# Antibody Fv variants against a KTSC domain-containing protein

The surface covered by this antibody Fv, on a KTSC domain-containing protein from Bacteroidota, had a loop between two strands at its centre. A helix on one side faced VL, while a tryptophan-bearing loop and another helix faced VH.

Target: MIKHLHIIFFLFLAACNSGGSNPENADRISCGHIPENFSSYHEAISVIEKSDFKYSDDVNTTRSSWIRGARFYSCSGNEGYFIIETDNGIYIHKNMPVHVWNAFKTADSFGRFYNAYIKNNYQLLLN

Starting Fv: VH: QVQLVESGPGLVQPSQSLSITCTVSGFSLTGNNLHWVRQSPGKGLEWLGVIMDEDVTDYNAAFISRLSITKDNSKSQVFFKMNSLQPNDTAVYYCDRMRRKDGVTRYWGQGTLVTVSA VL: DVLMTQSPLSLPVSLGDQASISCRSSQTLDDKILREYLEWYLQKPGQSPKLLIYKVSNRYYGVPDRFSGSGSGTDFTLKISRVEAEDLGVYYCFQSFFGSNTFGGGTKLEIK

All structures and binding outcomes here were computed, not measured. Numbering is sequential along each chain rather than by an antibody scheme. Binder residues carry VH or VL, and all others belong to the target.

## The CDR3 loops

VL F97→Y added a hydroxyl to a ring resting against target H42. Its predicted influence on binding was neutral, and the starting Fv remained the current lead. The tyrosine kept H42 and reached I90, while VH W47 lost its packing on N88, so the gain and loss may have cancelled.

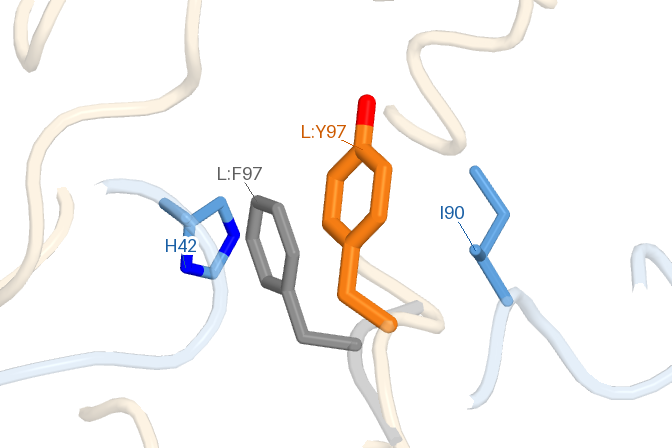
VL F97→Y, with the old side chain gray, the new one orange, and target H42 and I90 blue. In every panel, a dashed line is a polar contact in that particular model; the text follows the consensus of the predictions, so the two can differ.

VH R100→H replaced an arginine that lay against target D87 and hydrogen-bonded to it. Of the two designs, the current lead was predicted to bind far better. The variant could not be placed reliably on the target. Histidine, shorter and mostly uncharged, probably made a poor substitute beside the aspartate.

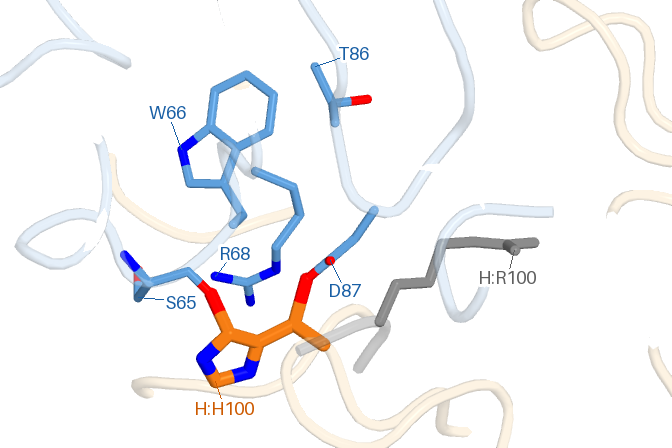
VH R100→H with target S65, W66, R68, T86 and D87.

VL G99→L put a branched side chain where glycine had only grazed target N88 and Y91. Predicted affinity went down, and the edit was dropped. No dependable binding geometry emerged, so contacts could not explain the loss, though leucine may have fitted this part of the loop poorly.

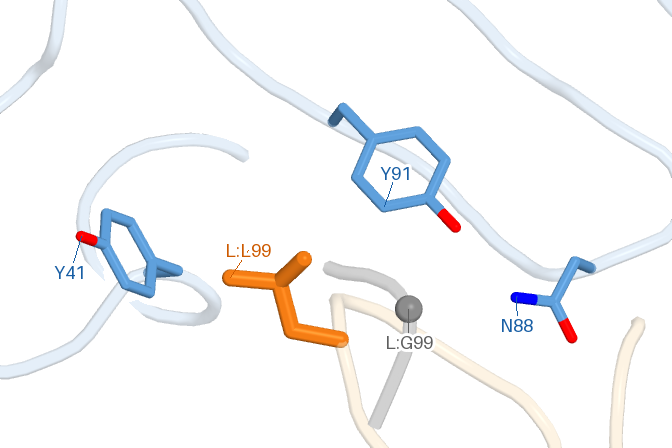
VL G99→L with target Y41, N88 and Y91.

## CDR-L1 at the helix, and the VH loops

VL D31→Y removed an aspartate that sat against the similarly charged target E49. The variant was modelled as a better binder and became the current lead. Tyrosine hydrogen-bonded to S46 and lay along S46, E49 and K50, although VL Q27 lost its bond to S40. Relief of charge repulsion and fuller coverage of the helix probably both helped.

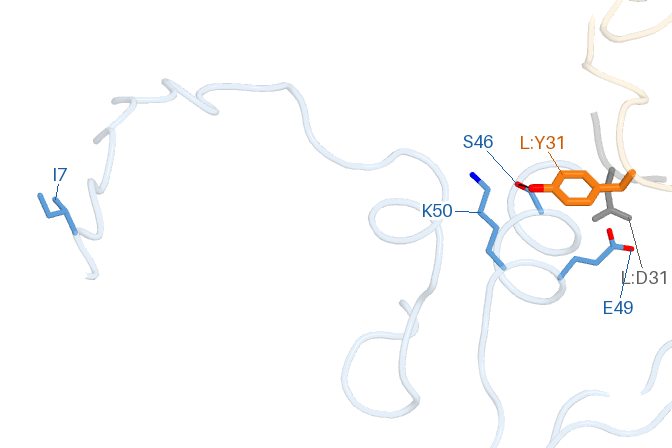
VL D31→Y with target I7, S46, E49 and K50.

VH M52→F, VL N58→K and VL F97→Q came together. The methionine had touched target W66, the phenylalanine had touched H42, and the asparagine had no lasting contact. The set shifted predicted binding favorably and was carried forward. VH F52 met both W66 and N88, VL K58 made no stable contact, and VL Q97 only brushed H42 and I90. Aromatic packing on W66 was a plausible cause, but no edit was tested alone.

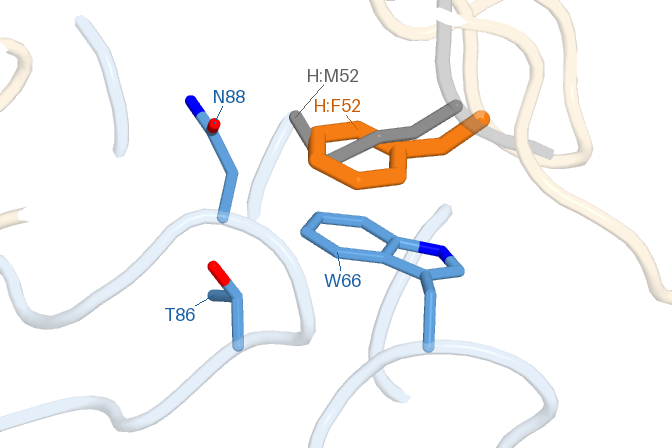
VH M52→F with target W66, T86 and N88.

VH G31→E changed a glycine at the fringe of target S65, and VL Y31→R replaced the tyrosine contacting I45, S46 and E49. The pair was predicted to favor binding and entered the current lead. Arginine gave up the hydrogen bond to S46 but stayed against it and formed a salt bridge with E49. VH E31 remained peripheral, while the neighbouring VH T30 backbone gained a bond to S65. Either the charge pairing or this adjustment in VH could have contributed.

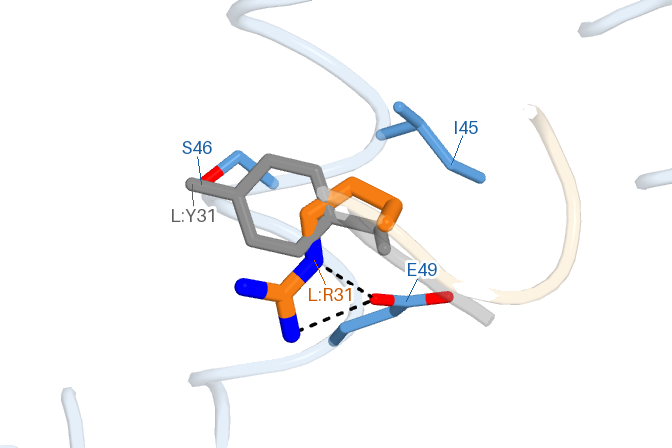
VL Y31→R with target I45, S46 and E49.

VH N33→S and VH M98→F altered residues packed against target D87, the asparagine also hydrogen-bonding to it, while VL R31→Y replaced the salt-bridge partner of E49. The current lead was the better predicted binder and was retained. All three new side chains made only glancing contact, suggesting a looser hold on both the central loop and the helix. Their separate effects were not resolved.

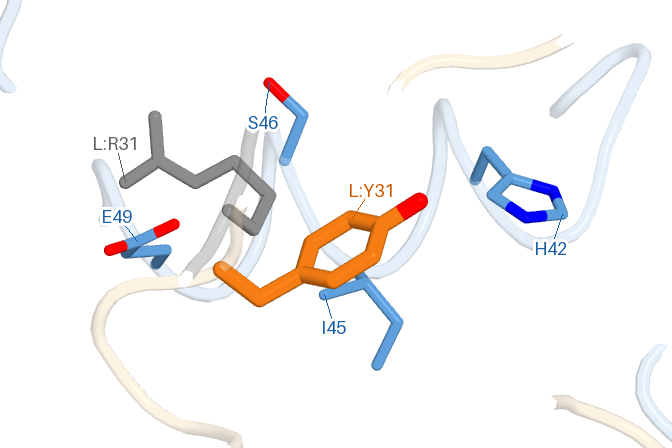
VL R31→Y with target H42, I45, S46 and E49.

## The VL aromatics and CDR-H2

VL Y37→M and VL F98→E removed two rings. The tyrosine had bonded to the target T86 backbone and touched G89 and I90. The phenylalanine had nestled among Y41, H42, I45, I90 and I92, with a backbone hydrogen bond to I90. Predicted affinity fell steeply, and the pair was discarded. The modelled placement was unreliable. A charge in a largely hydrophobic patch was a likely liability, as was losing the tyrosine's bond.

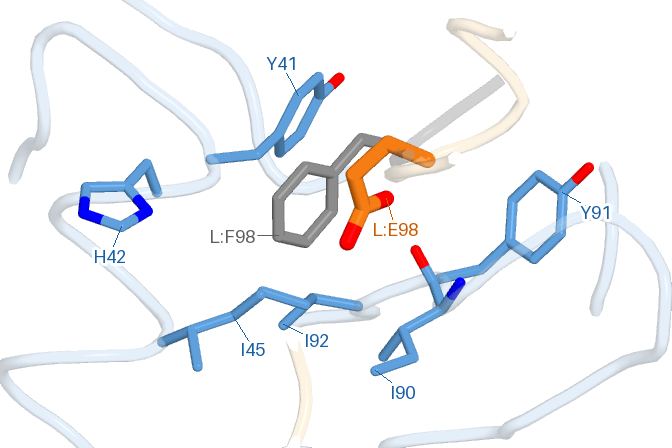
VL F98→E with target Y41, H42, I45, I90, Y91 and I92.

VH E54→D shortened a glutamate that hydrogen-bonded to target W66 and S109 and rested on G111 and R112. Against the current lead, computed binding was far worse, so glutamate stayed. Aspartate kept those bonds but lost G111, and VH N33 exchanged its bond to D87 for one to S65. The shorter reach may have pulled the VH loops out of position, although the contacts did not fully explain so large a loss.

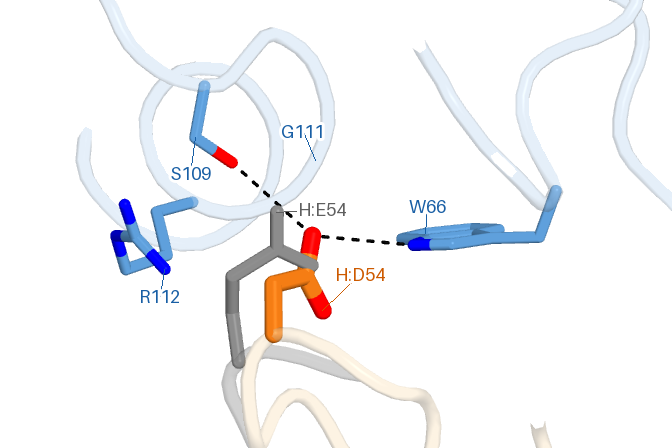
VH E54→D with target W66, S109, G111 and R112.

VH D58→W, VH R100→Y and VL F98→Y replaced, respectively, a hydrogen-bond partner of target Y91, a partner of D87, and the ring in the hydrophobic patch. Together they shifted predicted binding very unfavorably and were not kept. VH W58 retained a bond to Y91 and spread onto W66, Y114 and K119. However, VH Y100 lost the hydrogen bonds to D87, and VL Y98 kept only H42 and I45. The added packing apparently could not offset these losses.

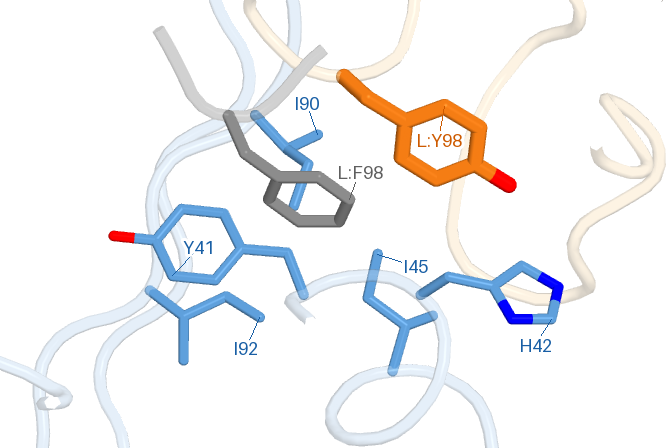
VL F98→Y with target Y41, H42, I45, I90 and I92.

## CDR-L3 and the central target loop

VH M98→F, VL R31→F and VL G99→P changed the methionine on target D87, the arginine paired with E49, and a glycine skimming I90 and Y91. The combination was predicted to favor binding and became the current lead. The Fv shifted on the target, with VH F98 against D87, VL F31 along H42, I45, S46 and E49, and VL P99 on N88, G89 and Y91. Broader helix packing may have made up for the salt bridge, and proline may have set a loop shape that leucine could not. Credit could not be assigned to any one edit.

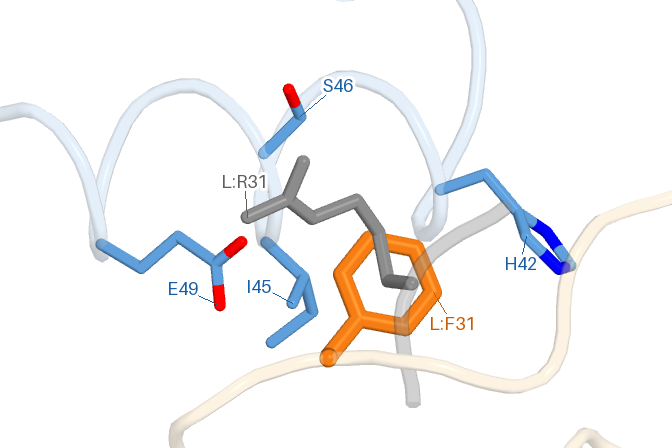
VL R31→F with target H42, I45, S46 and E49.

VH F52→I replaced the ring on target W66 and D87, and VL N101→K replaced an asparagine hydrogen-bonded to N88 and the D87 backbone. The current lead was by far the better predicted binder and stayed in place. Isoleucine touched only W66. Lysine kept the bond to D87 but lost those to N88, and VH bonds to S65 also disappeared. The compact amide probably suited N88 better, though the missing ring may also have mattered.

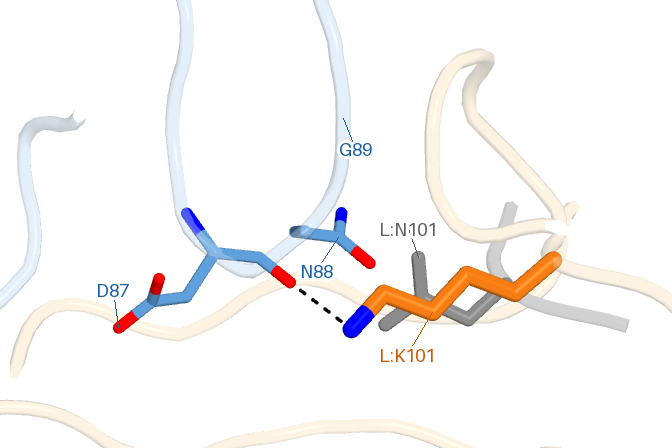
VL N101→K with target D87, N88 and G89.

VH F52→G removed the same ring from target W66 and D87, while VL F98→Y added a hydroxyl to the ring on Y41, H42 and I90. Predicted affinity dropped, and neither edit was retained. Glycine merely brushed S65, tyrosine held only I90, and VH E54 lost contact with W66, G111 and R112. Reduced packing on both sides of the central loop was the likely cause.

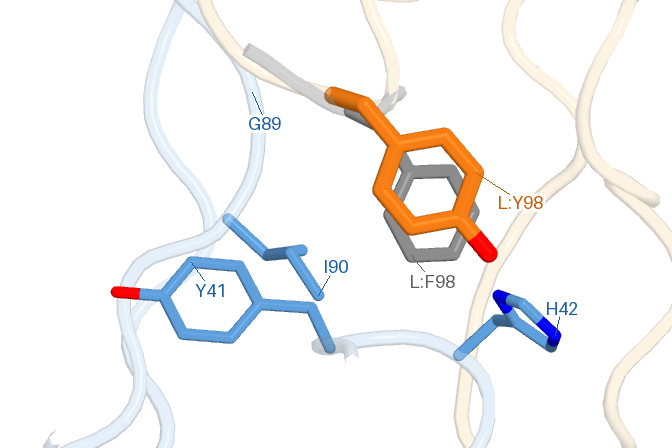
VL F98→Y with target Y41, H42, G89 and I90.

VL Q27→G, VL F98→H and VL P99→M changed the glutamine on target H42, the ring on Y41, H42 and I90, and the proline on N88, G89 and Y91. Computed binding was far worse than for the current lead, which was kept. Glycine and histidine made only faint contact, and methionine touched Y41 and Y91 but left the central loop. A more polar ring and a less constrained CDR-L3 may both have hurt.

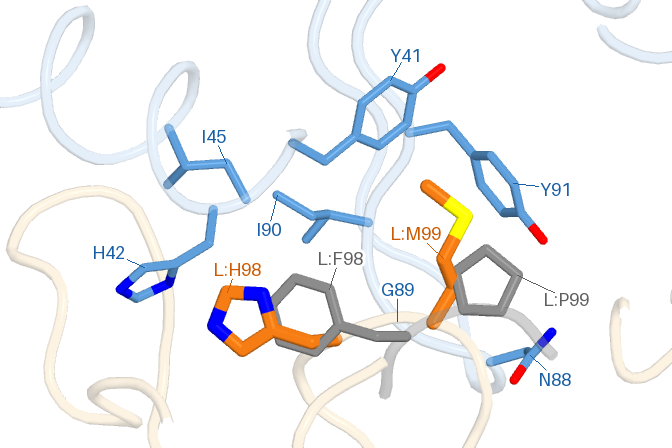
VL P99→M and VL F98→H with target Y41, H42, I45, N88, G89, I90 and Y91.

## The whole interface

The best design overall was predicted to bind far better than the starting Fv. Relative to that start, it carried VH G31→E, VH M52→F, VH M98→F, VL D31→F, VL N58→K, VL F97→Q and VL G99→P.

Final Fv: VH: QVQLVESGPGLVQPSQSLSITCTVSGFSLTENNLHWVRQSPGKGLEWLGVIFDEDVTDYNAAFISRLSITKDNSKSQVFFKMNSLQPNDTAVYYCDRFRRKDGVTRYWGQGTLVTVSA VL: DVLMTQSPLSLPVSLGDQASISCRSSQTLDFKILREYLEWYLQKPGQSPKLLIYKVSKRYYGVPDRFSGSGSGTDFTLKISRVEAEDLGVYYCFQSQFPSNTFGGGTKLEIK

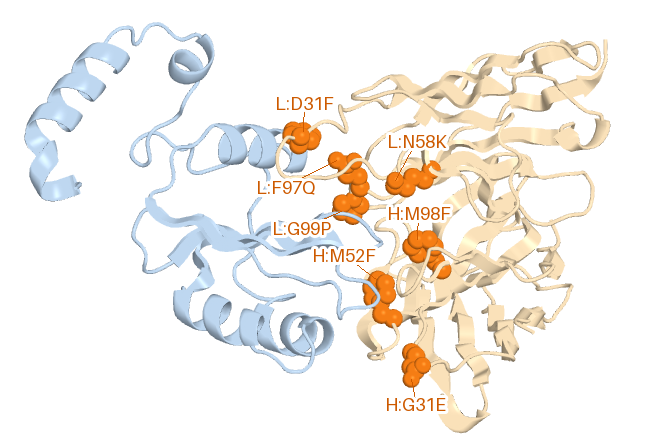
The final complex, with the target pale blue, the Fv pale orange, and side chains that differ from the start as orange spheres.

At the central loop, the predictions favored polar partners: VH R100 for target D87, VL N101 for N88, and VH D58 for N88 and Y91. On either side they favored phenylalanine, with VH F52 on W66 and VL F98 among Y41, H42 and I90. VH E54 appeared to need glutamate's full reach toward S109 and G111. Beside E49, they preferred an aromatic or positive side chain to an acid at VL position 31, and the best combination had proline at VL position 99.

The clearest things to avoid, from single edits, were histidine at VH position 100, aspartate at VH position 54 or VL position 31, and leucine at VL position 99. Combined edits also argued, less directly, against polar replacements for VL F98, smaller side chains in place of VH F52, and lysine in place of VL N101.